# Fitting a minibinder to a strand and loop of a histidine kinase

A site that mixes charged side chains, exposed backbone and nonpolar rings poses an awkward chemical problem: a binder must cover the greasy parts without stranding polar groups away from water. Here the site belongs to a histidine kinase from Alphaproteobacteria, possibly a single domain of it, and the binder is a helical miniprotein of 73 residues. All structures and binding effects below are model predictions, and experiments might show otherwise.

Target sequence: MAQILKPDDLKKISEDAIMEQLKEDLAKKRQSDQANEDMKKAFQSRDVAPQAAERINAAVRAAASRGVREVLVLRFPASFTNDGGRSINNAEPDWPNSLEGFGKRAFQYFEKELRPLGFKVRAEIVSFPDGVPGDVGMYLAW

Starting binder: GAGQEFNRRHREFQAAFLEFQVRRDRETAERFLRIAREFERFLEENAGRLDPLGVEIVTFQIRRYSREVRAFL

Predicted starting complex, target first:
Amino acid sequence: MAQILKPDDLKKISEDAIMEQLKEDLAKKRQSDQANEDMKKAFQSRDVAPQAAERINAAVRAAASRGVREVLVLRFPASFTNDGGRSINNAEPDWPNSLEGFGKRAFQYFEKELRPLGFKVRAEIVSFPDGVPGDVGMYLAW
Amino acid sequence: GAGQEFNRRHREFQAAFLEFQVRRDRETAERFLRIAREFERFLEENAGRLDPLGVEIVTFQIRRYSREVRAFL
Repeated sequence: MAQILKPDDLKKISEDAIMEQLKEDLAKKRQSDQANEDMKKAFQSRDVAPQAAERINAAVRAAASRGVREVLVLRFPASFTNDGGRSINNAEPDWPNSLEGFGKRAFQYFEKELRPLGFKVRAEIVSFPDGVPGDVGMYLAW
Repeated sequence: GAGQEFNRRHREFQAAFLEFQVRRDRETAERFLRIAREFERFLEENAGRLDPLGVEIVTFQIRRYSREVRAFL
């Protein structure tokens, strides 16, 4: 004859289920945190490629052939800046000081190689997942 | 939700501006300005249900881009 579960047995069943869900949630968070950390490390260590001039020329030519006067050249999470994208959003004159990692190196390449040729660079927030600011886009304009 | 609608309207806003940049004519300019006004109205009506920073950022974008398009006209 099967015994009816006691209230203490039911309490333990509930506690085990809650613990298992918590373990799953922690594992998902750990995986997401690791992926974000890896992307940020790669962004911090990435250098401007030797072929940057060829890639810029191709992008500018393609945009010009469509009749536009600017082209997106770099996109990255606003969280990769030191101010979460605030100075970029507000178009503050010192917004380049918020750049870190590859964003900073890309801007330094612009200052050295592209600005003397007459190009301009601007940045803005270009995505709003669920209404929340997402990525910075850096544009080369002429 | 209001956040999803915000994102949809922002994509529409960006696409309309790109079409204006390519064609640079009255039709695309007026279409952009209509979309921008509707987005601004949406922001005003839904500000309490939206992320305040997102509203601030896009309000600035709407004003800046609309100024450029109106200068074309």

The binder presents helices 1 and 3 to a target strand bearing Arg122, Glu124 and Ile125, the following loop from Val126 to Pro133, and a neighboring patch around Asn89. Every residue named up to position 65 is the binder's, and every higher number is the target's. Each variant is made from, and compared with, the best design so far, called the parent.

## Helix 3 and the target strand

The first variant is E56Q+R64E. In the parent, Glu56 grazes the target's Asn90, while Arg64 forms a salt bridge with Glu124 close to the like charge of Arg122. The prediction is sharply reduced binding. No reliable placement emerges for the binder. An acid facing Glu124 could be repelled, but the two mutations cannot be judged separately.

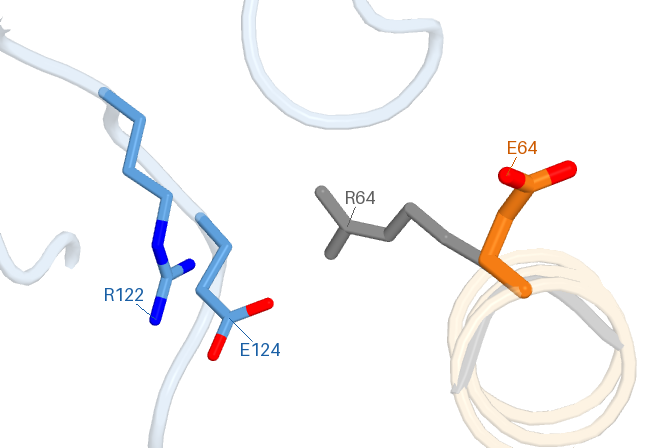
R64E by the target's Arg122 and Glu124, overlaid on the parent's pose, with old side chains gray, new ones orange and target residues blue in all close-ups. These views use one predicted model apiece and draw its polar contacts as dashes; the text counts only contacts that most of the models share.

I57T changes an isoleucine nestled among the target's Asn89, Ile125, Phe128 and Pro133. The resulting binder is predicted to grip far less firmly than the parent. Its position on the target becomes uncertain. Threonine keeps the branched shape but adds a hydroxyl, which may be costly to bury in these largely nonpolar surroundings.

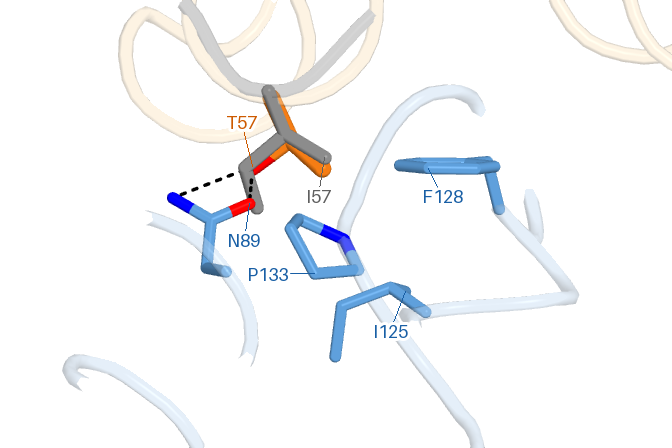
I57T among the target's Asn89, Ile125, Phe128 and Pro133.

In Q21M+Q61N+R64Q, Gln21 only skims the target's Gly67, Val68 and Glu70, Gln61 hydrogen-bonds to the backbone of Ile125, and Arg64 pairs with Glu124. This variant is expected to lose much of its affinity. It has no well-defined binding mode. Asparagine, one carbon shorter than glutamine, may fall short of the backbone, though the other mutations could also contribute.

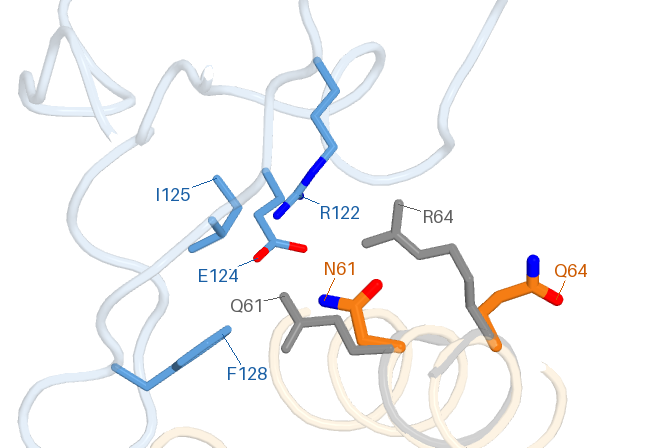
Q61N and R64Q by the target's Arg122, Glu124, Ile125 and Phe128, overlaid on the parent's pose.

## Around the Phe128 loop

H10F+D51M+F60L alters His10, which lies against the target's Val126 and Phe128, Asp51, which touches Val132, and Phe60, which rests on Ala91. Predicted affinity is badly compromised. The binder cannot be placed with confidence, so no specific cause is visible. Making positions 10 and 51 greasier is not enough to produce a fit in this combination.

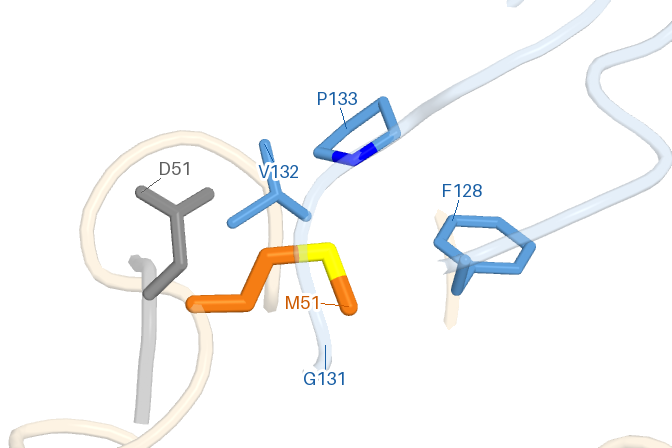
D51M by the target's Phe128, Gly131, Val132 and Pro133, overlaid on the parent's pose.

F6Y+E56Q+Q61A changes Phe6, which covers the target's Phe128 and Gly131, along with Glu56 near Asn90 and Gln61 at the Ile125 backbone. Against the parent, computed binding is far worse. No dependable complex results. Alanine cannot make the side-chain hydrogen bond of Gln61, and tyrosine brings a hydroxyl toward the loop; either might matter.

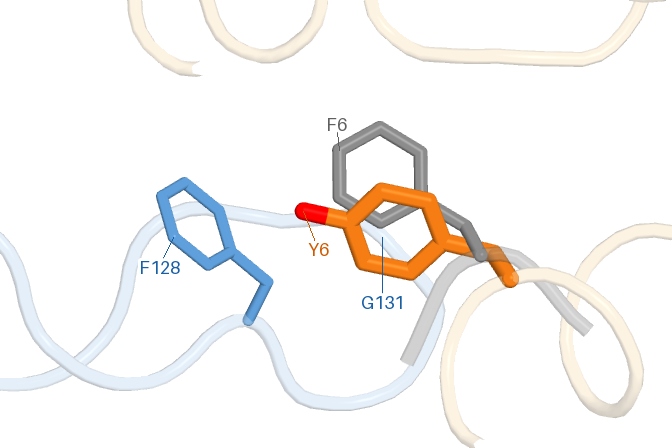
F6Y by the target's Phe128 and Gly131, overlaid on the parent's pose.

N7D+V58N+F60M replaces Asn7 and Val58, both touching the target's Phe128, and Phe60 over Ala91. These mutations make a much poorer predicted binder. Its orientation is unresolved. One plausible cost is flanking an aromatic ring with a new charge and a new amide, both of which prefer water.

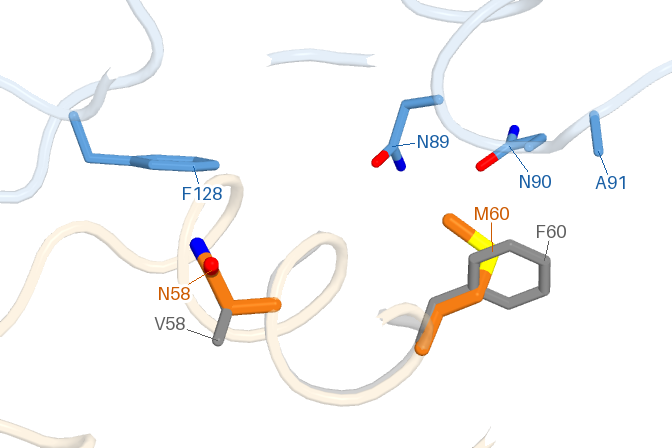
F60M and V58N by the target's Asn89, Asn90, Ala91 and Phe128, overlaid on the parent's pose.

H10W+E56T+F60V returns to His10 beside the target's Val126 and Phe128, Glu56 beside Asn90 and Phe60 beside Ala91. The forecast is a steep drop in binding. There is no trustworthy pose to inspect. Tryptophan may crowd the loop, and threonine and valine are both less comfortable in helices than the residues they replace.

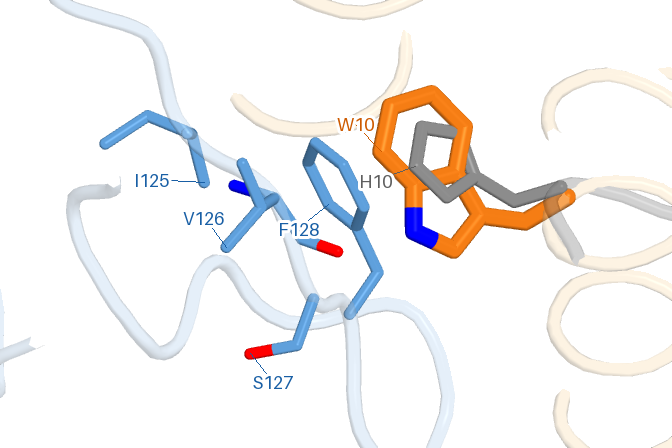
H10W by the target's Ile125, Val126, Ser127 and Phe128, overlaid on the parent's pose.

## The strand and its neighboring loops

N7D+Q61N+R64M changes Asn7 at the target's Phe128, Gln61 at the Ile125 backbone and Arg64 at Glu124. The modelled grip is far looser than the parent's. The binder finds no settled position. N7D and Q61N have each appeared in another poor variant, which casts suspicion on them without isolating either.

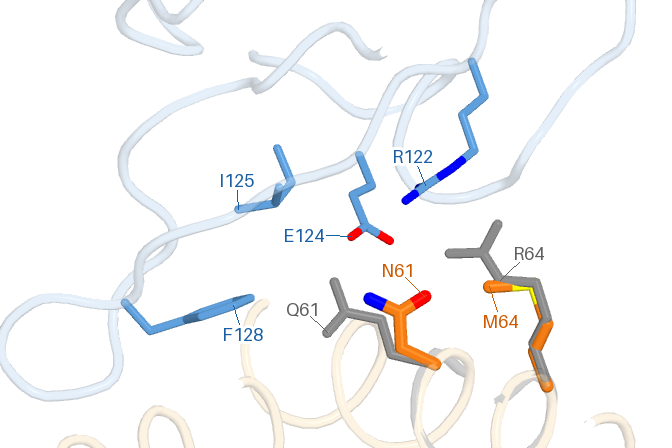
R64M and Q61N by the target's Arg122, Glu124, Ile125 and Phe128, overlaid on the parent's pose.

I57V+F60M+Y65K involves Ile57 in its niche by the target's Phe128, Phe60 on Ala91, and Tyr65, which hydrogen-bonds to Glu124. The variant is predicted to lose affinity. Val57 keeps Asn89, Ile125 and Phe128 but misses Pro133, and Met60 shifts to Asn90. Lys65 forms a salt bridge with Glu124 but approaches Arg122, while Arg64 is no longer near that arginine. With opposite target charges so close together, attraction to one may be offset by repulsion from the other.

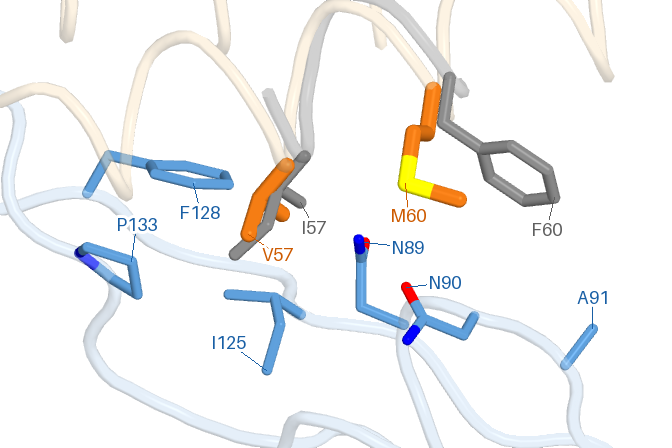
I57V and F60M by the target's Asn89, Asn90, Ala91, Ile125, Phe128 and Pro133.

N7Q lengthens Asn7, which touches the target's Phe128, by one carbon. Predicted affinity improves, and this variant replaces the starting design as parent. Gln7 retains Phe128, reaches Pro129 and hydrogen-bonds to the backbone of Asp130. The gain belongs to this single mutation, probably because the longer side chain engages more of the loop.

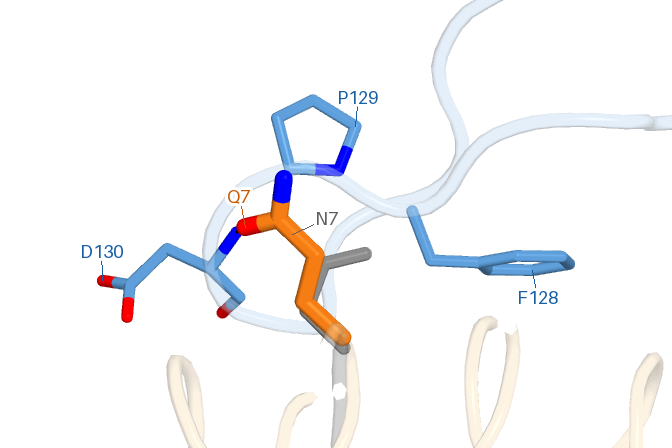
N7Q by the target's Phe128, Pro129 and Asp130.

L18A+F60E+R64L changes Leu18, which brushes the target's Val68, Phe60, which has no persistent contact in this parent, and Arg64, still paired with Glu124. The computed result is far worse binding. No convincing arrangement is found. Removing a positive charge and adding a negative one may make helix 3 less suited to the region around Glu124, though this is conjecture.

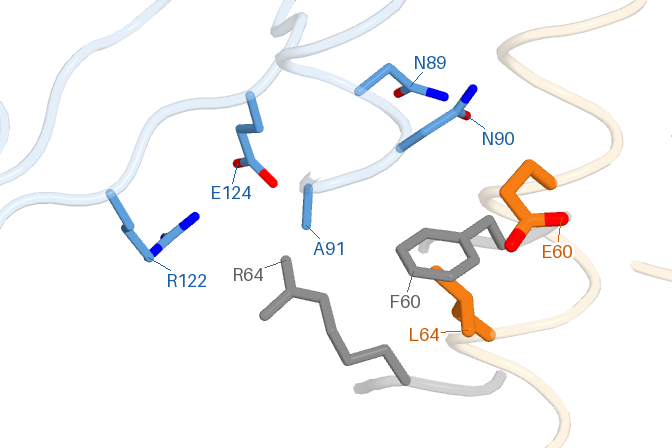
R64L and F60E by the target's Asn89, Asn90, Ala91, Arg122 and Glu124.

G54A+F60N adds a methyl group at Gly54, which lightly contacts the target's Phe128, Gly131 and Pro133, and replaces the largely unengaged Phe60. The result is a roughly equivalent predicted binder, so the parent stays. Ala54 settles against Phe128 and Pro133, Asn60 finds no lasting partner, and Asp51 loses Val132. Those changes may cancel, and a ring at position 60 appears dispensable here.

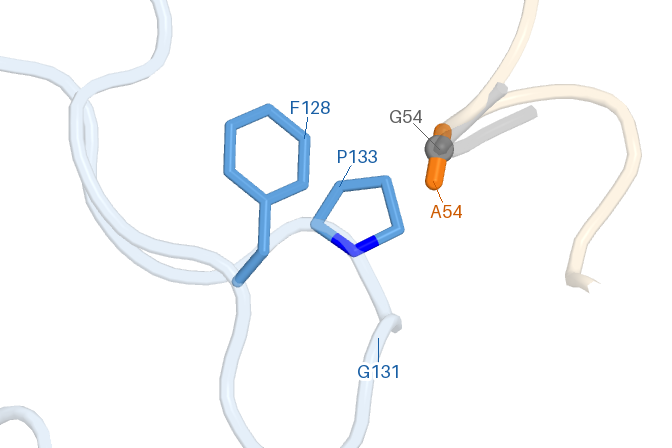
G54A by the target's Phe128, Gly131 and Pro133.

## Between Phe128 and Asn89, and along the charged edge

Q4K+F17R+I57A alters Gln4, which has a backbone hydrogen bond with the target's Asp130, Phe17, which has no regular partner, and Ile57, which contacts Asn89, Ile125, Phe128 and Pro133. The prediction is enhanced binding, and all three mutations are carried forward.

Lys4 only grazes Asp130, Ala57 keeps just Phe128, and Arg17 forms a salt bridge with Glu70 near Arg122. Elsewhere, Tyr65 gains a hydrogen bond to Arg122 and Arg24 nears the like-charged Arg69, while the Gln14 bond to the Val126 backbone and the Arg64 salt bridge disappear. No single mutation can be credited. Still, position 57 evidently does not need bulk, which suggests that threonine's trouble was more than its smaller size.

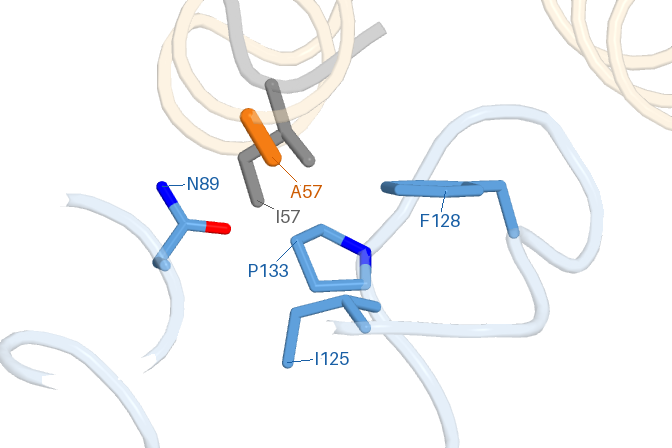
I57A among the target's Asn89, Ile125, Phe128 and Pro133.

A57L+V58E changes two neighbors that both touch the target's Phe128. The variant is predicted to hold the target much less firmly. Leu57 reaches Arg86, Asn89, Phe128 and Pro133, with a backbone hydrogen bond to Asn89, and Glu56 pairs with Arg86. However, Glu58 now lies against Phe128, Gln7 loses that ring, Gln21 loses a hydrogen bond to Glu70, and Arg24 leaves Arg69. A carboxylate against the ring, or displacement by the larger leucine, may outweigh the added contacts.

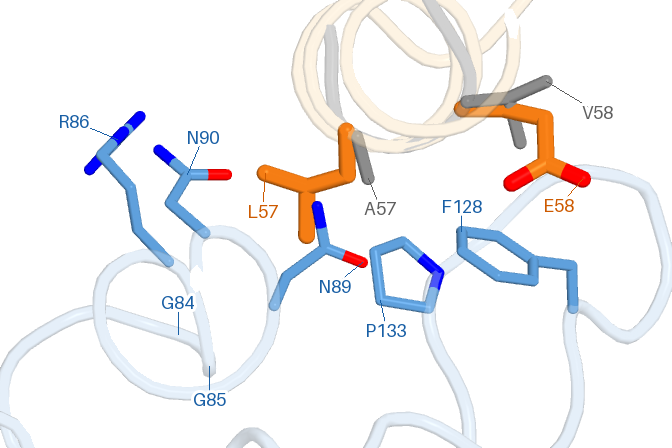
A57L and V58E by the target's Arg86, Asn89, Asn90, Phe128 and Pro133, with the parent overlaid on the new pose.

R17K+Y65H replaces Arg17, paired with the target's Glu70 near Arg122, and Tyr65, which lies against Glu124 and hydrogen-bonds to it and Arg122. This variant is expected to gain affinity and becomes the parent. Lys17 has no consistent contact, and His65 keeps the bond to Glu124. Gln14 regains the Val126 backbone, Glu56 pairs with Arg86, and Ala57 makes a backbone hydrogen bond with Asn89. The smaller side chains may let the helices seat better, with less positive charge beside Arg122.

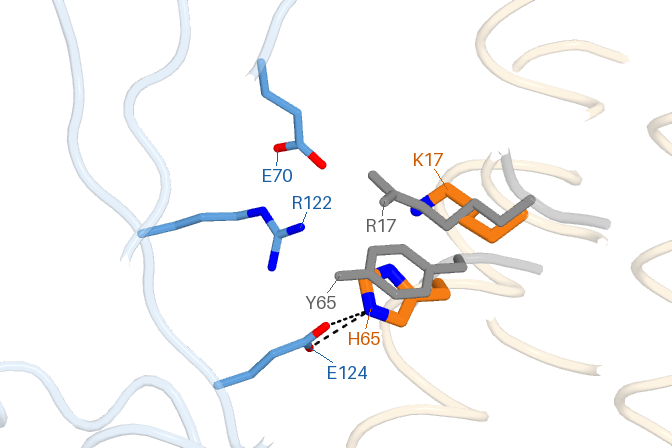
Y65H and R17K by the target's Glu70, Arg122 and Glu124.

L18E+L53F+E56D changes Leu18, at the fringe of the target's Arg66 and Val68, Leu53 on Pro133, and Glu56, paired with Arg86. Modelled affinity is severely compromised. Glu18 finds no partner, and Asp56 merely brushes Asn89. Phe53 touches Arg86 and Pro133 and makes a backbone hydrogen bond with Asn89, while Lys17 pairs with Glu124 near Arg122. Gln14 loses its bond to Val126, and Ala57 and Gln61 lose theirs to Asn89, although Ala57 now rests against it. The bulky ring may be levering the binder out of position.

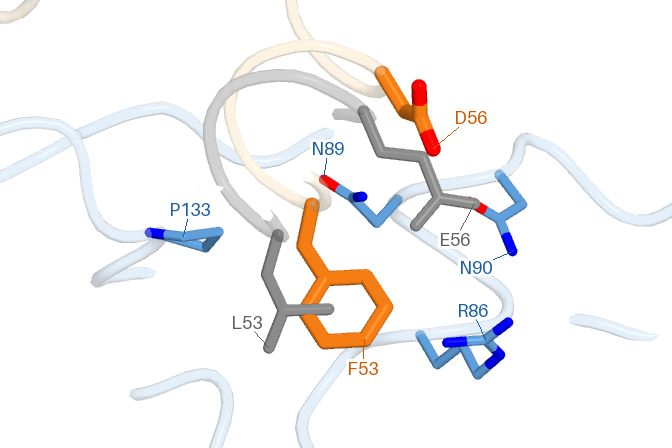
L53F and E56D by the target's Arg86, Asn89, Asn90 and Pro133.

## Helix 1 along the loop

F6L+E56A+A57G trims Phe6, over the target's Phe128 and Gly131, Glu56, paired with Arg86, and Ala57, which touches Phe128 and bonds to Asn89. Computed binding is better than the parent's, and all three mutations are kept. Leu6 preserves the phenylalanine's contacts, Ala56 skims Asn89 and Asn90, and Gly57 skims Asn89 and Phe128. Leu53 gains a backbone hydrogen bond with Asn89 as Gln61 loses its bond to that residue. Less bulk may allow a closer fit, but the contacts alone do not explain the gain.

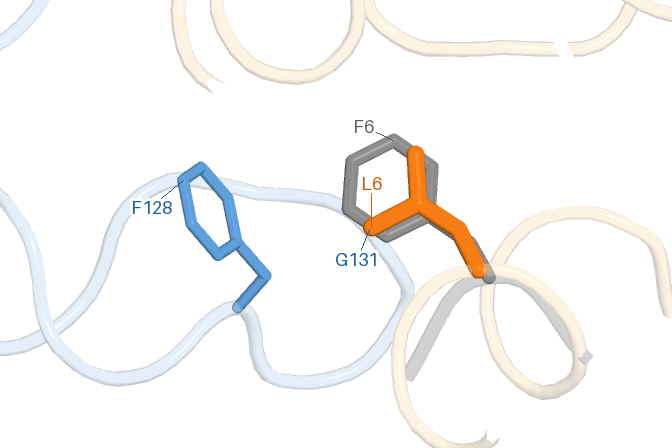
F6L by the target's Phe128 and Gly131.

Q7Y replaces the glutamine that touches the target's Phe128 and Pro129 and bonds to the Asp130 backbone. It makes an essentially equivalent predicted binder, and Gln7 stays. Tyr7 lies along Ser127, Phe128 and Pro129 without that hydrogen bond. Broader surface contact probably compensates, suggesting that reach matters more here than one particular bond.

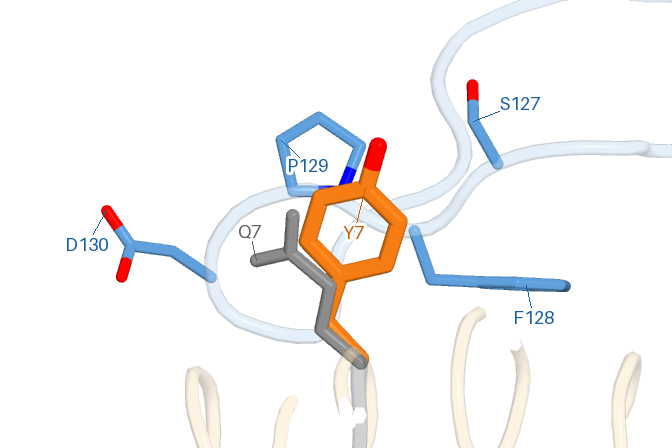
Q7Y by the target's Ser127, Phe128, Pro129 and Asp130.

## The whole interface

The best design carries Q4K+F6L+N7Q+F17K+E56A+I57G+Y65H. It is predicted to bind far better than the starting design, with a confidently modelled interface.

Final binder: GAGKELQRRHREFQAAKLEFQVRRDRETAERFLRIAREFERFLEENAGRLDPLGVAGVTFQIRRHSREVRAFL

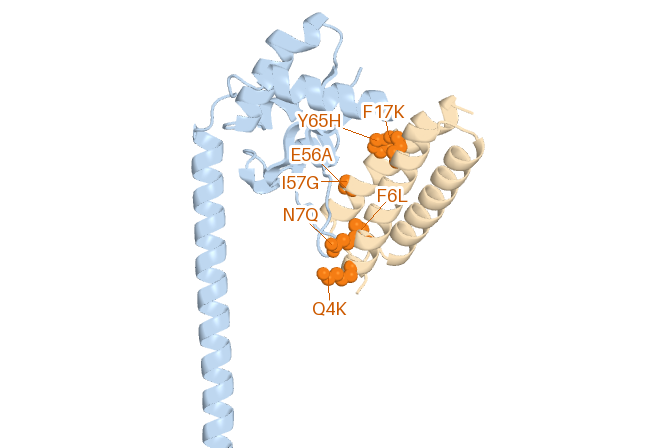
The whole final complex, with the target pale blue, the binder pale orange and side chains that differ from the start as orange spheres.

The predictions favor a binder that surrounds the target's Phe128 with uncharged side chains: leucine at 6, histidine at 10, valine at 58, and a residue at 7 long enough to reach Pro129, either glutamine or tyrosine. Leu53 covers Pro133. Hydrogen bonds to the target's backbone come from Gly3 at Gly131, Gln7 at Asp130, Gln14 at Val126 and Gln61 at Ile125, while His65 and Gln21 bond to Glu124 and Glu70.

Small residues suit positions 56 and 57, although that evidence comes from combined mutations. Salt bridges appear less important, since those at 17, 56 and 64 all disappear in variants that improve. Even so, Arg64 is worth keeping, as is Gln61, because every variant replacing either fares badly.

The clearest thing to avoid is threonine at 57. With less certainty, the predictions also disfavor polar or acidic residues at 58, aspartate at 7, and larger aromatic side chains at 10 or 53.